Client: The target is a CheW-like protein from Leptospira: MKEGGSIKQLLSFTLAGELYGIALEGCKEVDHNKTILKVPHSPEHVLGIVNLRGDVVTILNLMALFGRDWKFSENKSSLIRLKGKKESFAILADSISDIVEIPEENLEPCPSHLNEKESKFIDHISIIKNETIIIVNQQELLRIADE

The starting nanobody, numbered sequentially along its chain, is: EVQLVESGGGVVQPGGSLRLSCAASGFNDRLYREYWYRQAAGIERELIASILSNVFPEYVKSVKGRFTISRDNSENTMYLQMNSLRAEDTGLYYCAKSKRVDLFDLAPPEEEIDYWGQGTLVTVSS

Here is the predicted structure of the unmutated complex.
Amino acid sequence: MKEGGSIKQLLSFTLAGELYGIALEGCKEVDHNKTILKVPHSPEHVLGIVNLRGDVVTILNLMALFGRDWKFSENKSSLIRLKGKKESFAILADSISDIVEIPEENLEPCPSHLNEKESKFIDHISIIKNETIIIVNQQELLRIADE
Amino acid sequence: EVQLVESGGGVVQPGGSLRLSCAASGFNDRLYREYWYRQAAGIERELIASILSNVFPEYVKSVKGRFTISRDNSENTMYLQMNSLRAEDTGLYYCAKSKRVDLFDLAPPEEEIDYWGQGTLVTVSS
């Protein structure tokens, strides 16, 4: 039995019919209750803002960053608030699933056949319970959120 | 729609064991921090244990070492295994969830709980 491998803990969520993961250590909170304020003339990758306990937090549109058209179901979405360098930011998910643990040896590189916009936001993939989980490149999200 | 239903309460002698269940239905998301509270007659409801998904269990001092909280994510059911029961454990036991989930910290104030079950009665009597 293999004992010495590192374990990656992910917050898993669904978005546009696919399962994603984001490193748990980079997450701050989840909020199943949201009131999103749209910002006129904002960049396409900015979905809006939300007030979380006095903090105004920008919500990034992950699908827009991927270069994909997709519309959130406003009454069925949940927020994942991520740690930022200067300010925190959030992404929206269709649903938030579980905390999952993946041995690092089970991580596969990002597939080469993804479009160029999407591939820079994907770190690895893996298989859990016969389902592919797409692991988000949090450093690339942080770069976008800071600028 | 959304519903929390406790079960497993009953009458037991001191030193006995009971296992409580909290079945959740109607929730779109699975990740919540979930709680067990209890209330004895004439006393404010008190938090006794919490768990985030199926990880990071936390307990108050009076039950630590005697009670074990756990969760079966596939059945969307939370459990409280209560061992070495004492008369002072008598009360109405509630499961609870909040819409806001701090991933690394803290039982919320009771006022931040958004969902409550109806409770299951535990009586420990000699």

Consultant: Every structure and binding outcome here is predicted by modelling, not measured.

Client: Binder Asn28 in CDR1 hydrogen-bonds to the backbone of target Asp94, and binder Tyr32 rests against target His32. Is p.Asn28Ser+p.Tyr32Thr bad news for predicted binding?

Consultant: Yes, it's bad news, so the starting design remains the running best. Neither new residue keeps a steady contact, and binder Asp29 loses its hydrogen bonds to target His32 and Ser78. The shorter side chains probably leave CDR1 less well supported.

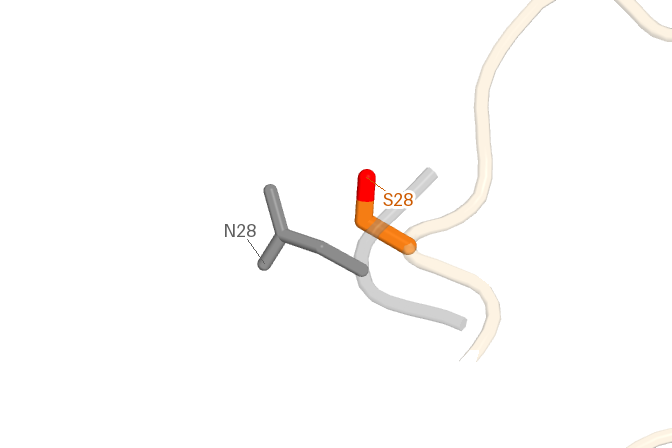
Position of p.Asn28Ser, old side chain gray and new orange; target residues, blue in close-ups, are too distant to appear. Here and below, any dashes link polar atoms that lie close in one sampled model; the description keeps to bonds found in a majority of the models.

Client: Binder Asp29 hydrogen-bonds to target His32, Ser78 and Ile96, while binder Tyr32 touches that histidine. Give a verdict on p.Asp29Ser+p.Tyr32Thr: tighter, looser or the same predicted binding?

Consultant: Far looser, and the variant is dropped. It cannot be placed reliably on the target, so there are no contacts to explain the loss.

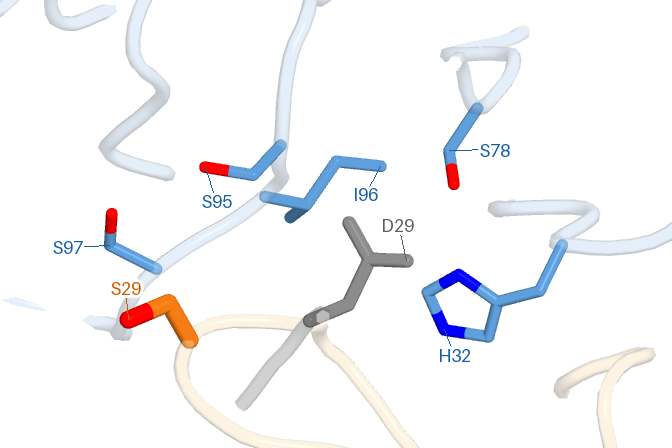
p.Asp29Ser overlaid on the earlier pose, near target His32, Ser78 and Ile96.

Client: Binder Asp29 has those same hydrogen bonds, and Phe104 in CDR3 touches target Leu24. Is p.Asp29His+p.Phe104Asp predicted to bind more tightly than the running best?

Consultant: Yes, far more tightly, and both replacements carry forward. Binder His29 has no steady partner, but Asp104 forms salt bridges with target Lys28 and Lys83. An acid plausibly suits these lysines better than a nonpolar ring, though neither replacement is tested alone.

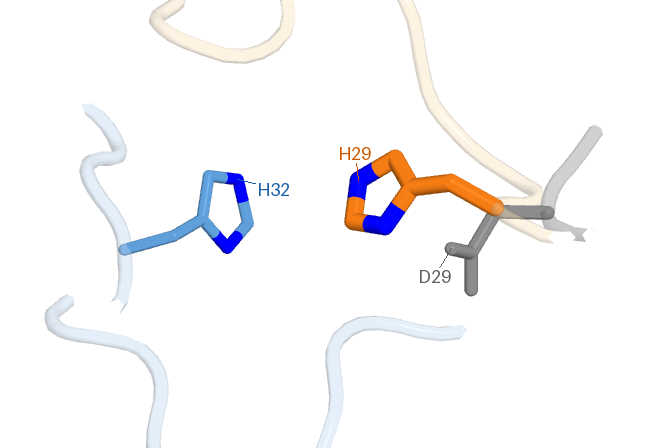
p.Asp29His beside target His32.

Client: Binder His29 is unengaged, Arg100 forms a salt bridge with target Glu29, and binder Leu103 nestles against target Leu24, Cys27 and Lys28. Can p.His29Asp+p.Arg100Gln+p.Leu103Tyr out-bind the running best in the model?

Consultant: No, it falls far short. The pose shifts: binder Gln100 touches only target Arg53, and binder Tyr103 lies against target Leu24 and Glu25. Backbone hydrogen bonds to target Lys28 and Val30 disappear, suggesting that CDR3 slips off its strand.

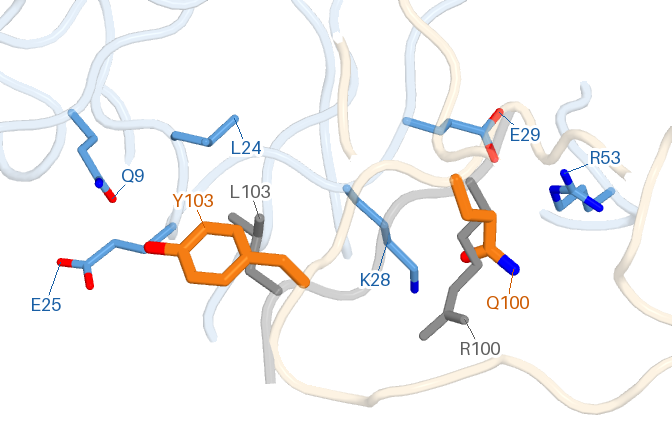
p.Arg100Gln+p.Leu103Tyr with target Leu24, Glu25, Glu29 and Arg53.

Client: Binder Leu31 touches target Ile96, while binder Arg100 and Asp104 pair with target Glu29 and the two lysines, respectively. Does p.Leu31Lys+p.Arg100Glu+p.Asp104Lys strengthen the predicted hold?

Consultant: No, predicted binding gets much weaker, with no dependable pose. Both charge reversals would face like charges, and lysine replaces a hydrophobic contact, so any of the three could contribute.

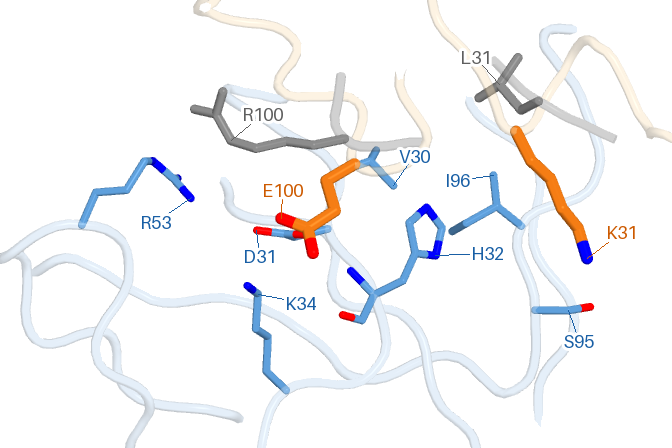
p.Leu31Lys+p.Arg100Glu overlaid on the earlier pose, near target Asp31, Arg53 and Ile96.

Client: Binder Arg30 grazes target Ile96 and Ser97, binder Leu103 sits by target Leu24 and Cys27, and binder Asp104 holds the lysines. Is p.Arg30Leu+p.Leu103Tyr+p.Asp104Tyr bad news for predicted binding?

Consultant: Yes, very bad news. No trustworthy complex emerges, so lost salt bridges and crowding by two neighboring rings are only possible reasons.

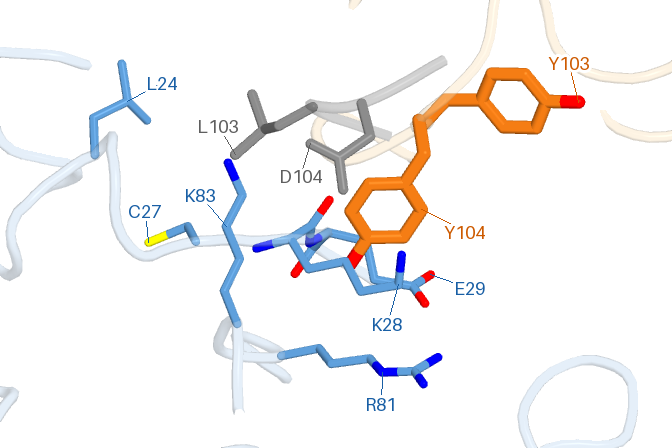
p.Leu103Tyr+p.Asp104Tyr overlaid on the earlier pose, near target Leu24, Lys28 and Lys83.

Client: Binder Phe56 in CDR2 contacts target Gln9, Leu24 and Ile99; binder Asp102 only brushes target Lys28 and Glu29. What is the predicted verdict on p.Phe56Ser+p.Asp102Asn: tighter, looser or the same?

Consultant: Looser, so the running best stands. Binder Ser56 has no steady contact, while Asn102 stays marginal. Losing the ring's hydrophobic packing is a plausible cost, though this pair does not isolate it.

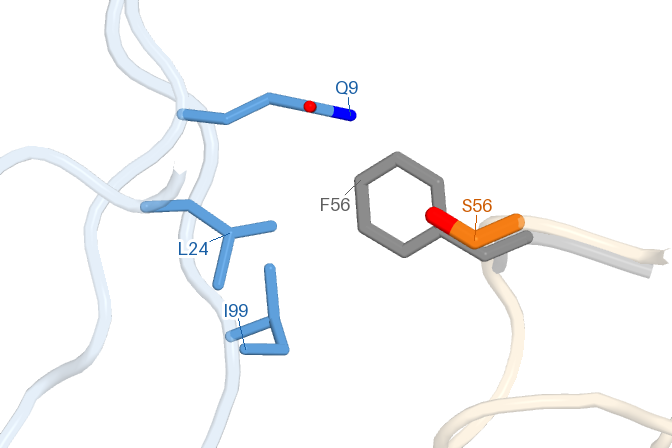
p.Phe56Ser with target Gln9, Leu24 and Ile99.

Client: Binder Phe56 and Leu103 both touch target Leu24, and binder Arg100 pairs with target Glu29. Is p.Phe56Ser+p.Arg100Pro+p.Leu103Phe expected to bind more tightly than the running best?

Consultant: No, far less tightly. Binder Phe103 touches more residues, but Ser56 disengages and Pro100 scarcely reaches the target. The salt bridges to target Glu29 and Lys28 go, as does the backbone bond to Val30, perhaps because proline distorts the loop.

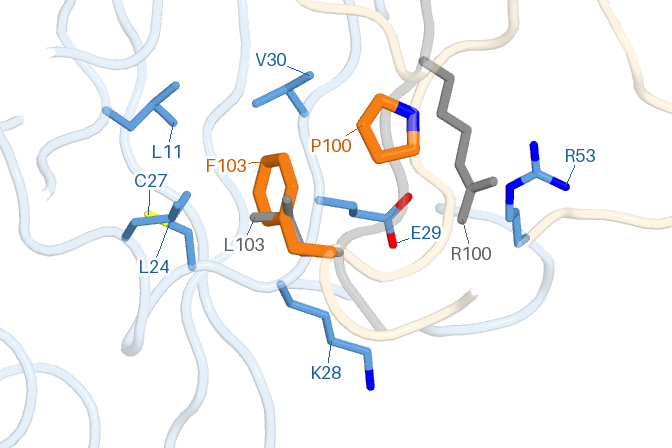
p.Arg100Pro+p.Leu103Phe with target Leu24, Lys28, Glu29 and Val30.

Client: Besides its salt bridge, binder Arg100 lies against target Asp31 and the positive Arg53. Binder Val101 shares a backbone hydrogen bond with target Val30, and binder Leu106 has no steady contact. Can p.Arg100Tyr+p.Val101Ile+p.Leu106Pro out-bind the running best in the model?

Consultant: Yes, it can, and all three carry forward. Binder Tyr100 hydrogen-bonds to target Glu29 and lies against Asp31 and Arg53, probably relieving charge repulsion. Binder Ile101 keeps the backbone bond and adds packing against target Val30. Binder Pro106 stays unengaged, and the individual contributions are unknown.

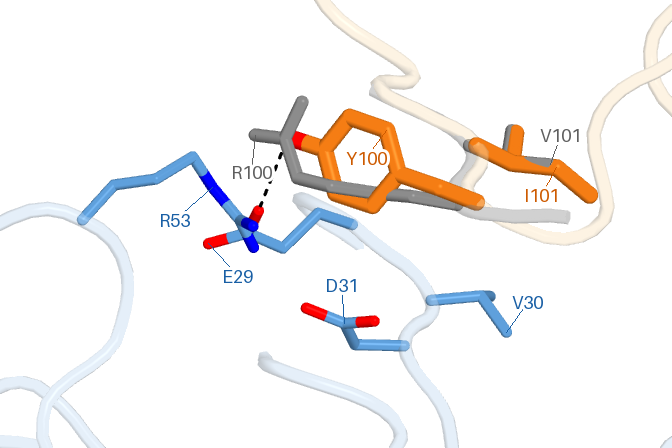
p.Arg100Tyr+p.Val101Ile with target Glu29, Val30, Asp31 and Arg53.

Client: Binder Arg30 now touches target Ser97, while binder Ile101 and Leu103 bond to the backbone of target Val30 and Lys28. Does p.Arg30Ser+p.Ile101Pro+p.Leu103Phe strengthen the modelled hold?

Consultant: No, modelled binding gets much weaker. Binder Phe103 spreads to target Leu11, but binder Ser30 disengages and Leu31 loses packing. Proline has no backbone NH to donate, which may explain the lost bond to target Val30.

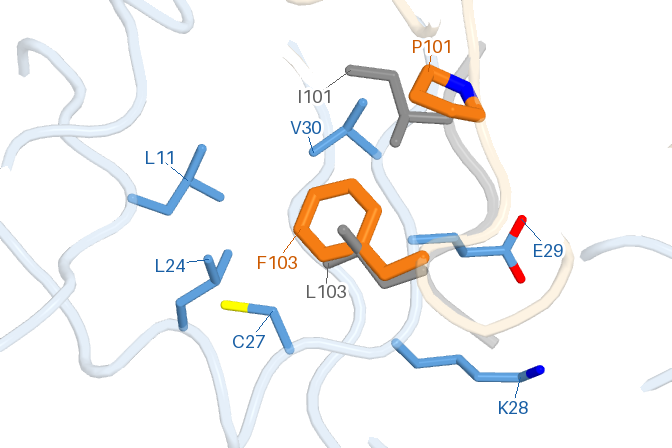
p.Ile101Pro+p.Leu103Phe with target Leu11, Leu24, Lys28 and Val30.

Client: Binder Ser53 hydrogen-bonds to target Asp98, binder Phe56 touches target Leu24 and Ile99, and binder Leu103 meets target Leu24, Cys27 and Lys28. Is p.Ser53Asp+p.Phe56Pro+p.Leu103Gly bad news for predicted binding?

Consultant: Yes, very bad news. The nanobody sits differently, and none of the new residues makes steady contact. Removing two hydrophobic side chains while putting an acid near target Asp98 probably undermines the earlier pose.

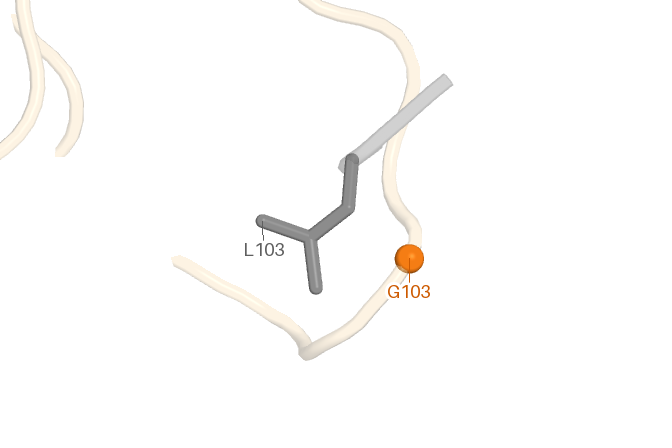
Position of p.Leu103Gly, with no target residue near enough to draw.

Client: Binder Ser53 still bonds to target Asp98, binder Asn54 is unengaged, and binder Asp102 skims target Lys28 and Glu29. Give a predicted verdict on p.Ser53Val+p.Asn54Leu+p.Asp102Asn: tighter, looser or the same?

Consultant: Tighter, making this variant the running best. Binder Val53 meets target Ile99, while binder Leu54 covers target Ile99, Val100 and Glu101 and hydrogen-bonds through its backbone to target Gln9. Binder Asn102 bonds to target Glu29. Hydrophobic coverage of the strand likely helps, though the new hydrogen bonds may too.

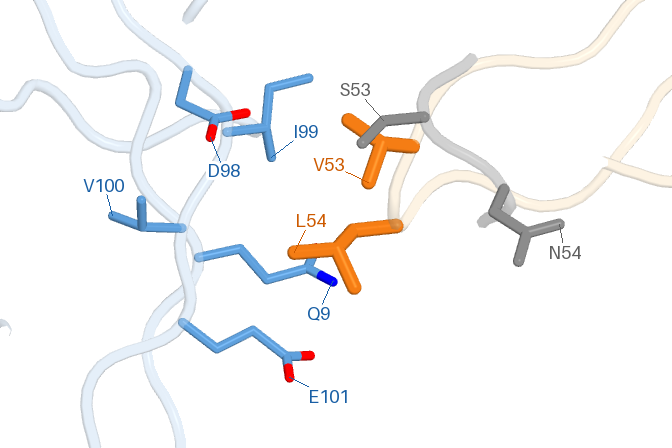
p.Ser53Val+p.Asn54Leu with target Gln9, Ile99, Val100 and Glu101.

Client: Binder Leu31 rests on target Ile96 and Ile99; binder Lys99 touches target His32 and bonds to it through the backbone. Is p.Leu31Gln+p.Lys99Thr predicted to bind more tightly than the running best?

Consultant: No, far less tightly. Binder Thr99 keeps the histidine contacts, but Gln31 retains only target Ile96, and binder Leu54 loses most of its contacts. A polar amide may suit these isoleucines poorly.

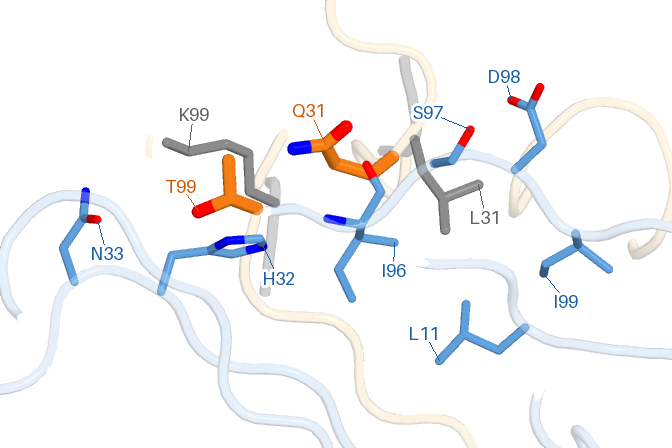
p.Leu31Gln+p.Lys99Thr with target His32, Ile96 and Ile99.

Client: Binder Leu31 touches those isoleucines, and binder Tyr100 and Asn102 both hydrogen-bond to target Glu29. Can p.Leu31Ile+p.Tyr100Trp+p.Asn102Ile out-bind the running best in the predictions?

Consultant: No, it falls far short, and its placement is uncertain. Replacing both partners of target Glu29 could be responsible, but no contacts are available to confirm that.

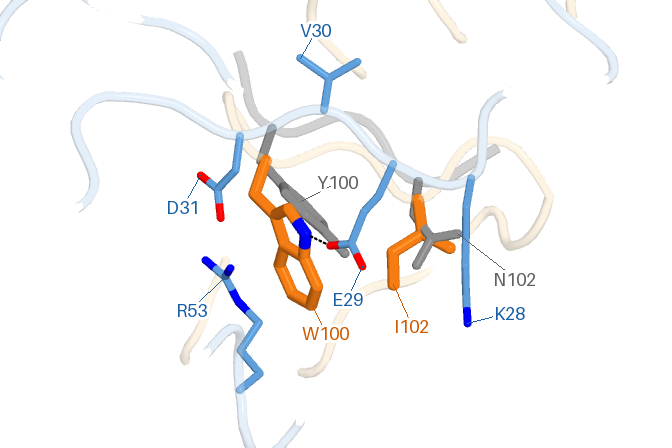
p.Tyr100Trp+p.Asn102Ile overlaid on the earlier pose, near target Lys28, Glu29 and Arg53.

Client: Binder Leu52 touches target Ile99, binder Ile101 meets target Val30, and binder Leu103 meets target Leu24 and Cys27. Does p.Leu52Tyr+p.Ile101Met+p.Leu103Met strengthen the computed hold?

Consultant: No, computed binding gets much weaker. All three positions keep their partners, although binder Leu31 loses target Ile96 and binder Val53 loses target Ile99. These contacts hardly explain so large a drop.

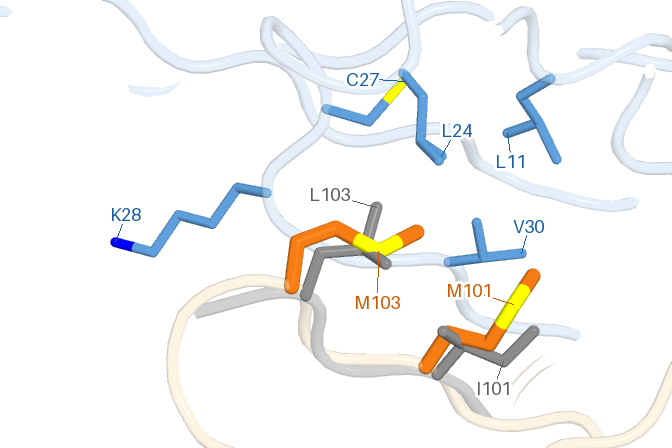
p.Ile101Met+p.Leu103Met with target Leu24, Cys27, Lys28 and Val30.

Client: Binder Leu54 engages target Gln9 and Ile99 through Glu101, binder Val55 grazes target Leu24, and binder Glu110 has no steady partner. Is p.Leu54Asn+p.Val55Gly+p.Glu110Pro bad news for predicted binding?

Consultant: Yes, it's bad news. None of the new residues engages steadily, and binder Asn102 loses its bond to target Glu29. That fits a useful role for the leucine without isolating it.

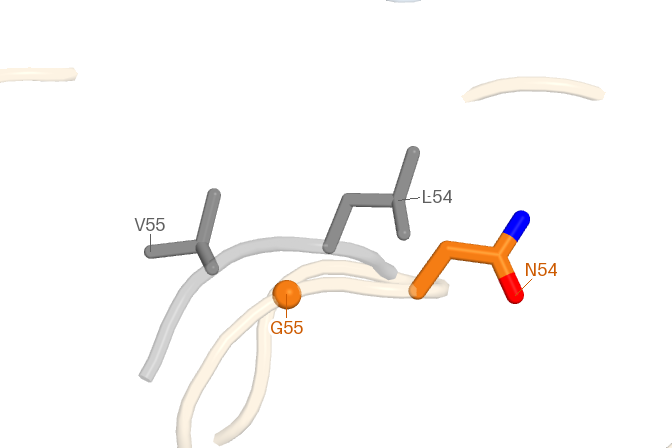
Positions of p.Leu54Asn+p.Val55Gly, with no target residue near enough to draw.

Client: Which design is best overall?

Consultant: The one carrying p.Asp29His+p.Ser53Val+p.Asn54Leu+p.Arg100Tyr+p.Val101Ile+p.Asp102Asn+p.Phe104Asp+p.Leu106Pro. It has a confidently modelled interface and is predicted to bind far better than the start: EVQLVESGGGVVQPGGSLRLSCAASGFNHRLYREYWYRQAAGIERELIASILVLVFPEYVKSVKGRFTISRDNSENTMYLQMNSLRAEDTGLYYCAKSKYINLDDPAPPEEEIDYWGQGTLVTVSS

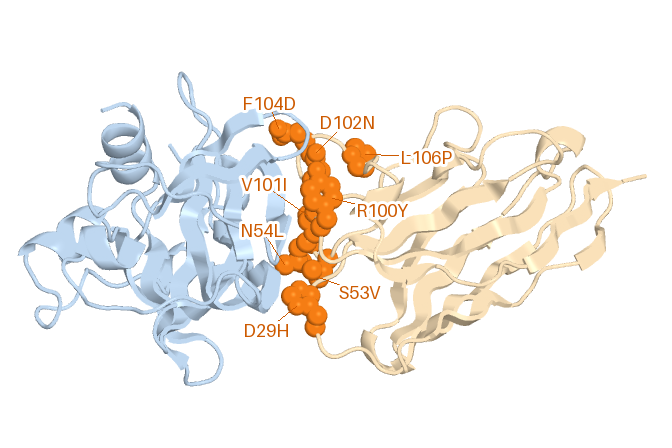
The final complex, target pale blue and binder pale orange, with side chains that differ from the start as orange spheres.

Client: What does this target want from a binder?

Consultant: The predictions favor a CDR3 lying along the target strand from Lys28 to His32, held by backbone hydrogen bonds from binder positions 99, 101 and 103. They favor branched hydrophobic side chains at 101 and 103, tyrosine at 100 and asparagine at 102 as neutral partners for target Glu29, and an acid at binder 104 facing target Lys83. Binder Glu112 adds a salt bridge to target Arg53.

Around target Ile96 and Ile99, they favor an aliphatic cluster of binder Leu31, Leu52, Val53 and Leu54.

They disfavor variants with proline at binder 100 or 101, reversed charges at 100 and 104, polar residues at 31, or replacements of Phe56 or Leu103, even when a larger ring at 103 touches more of the target. Because every variant combines replacements, these preferences for single positions remain inferences.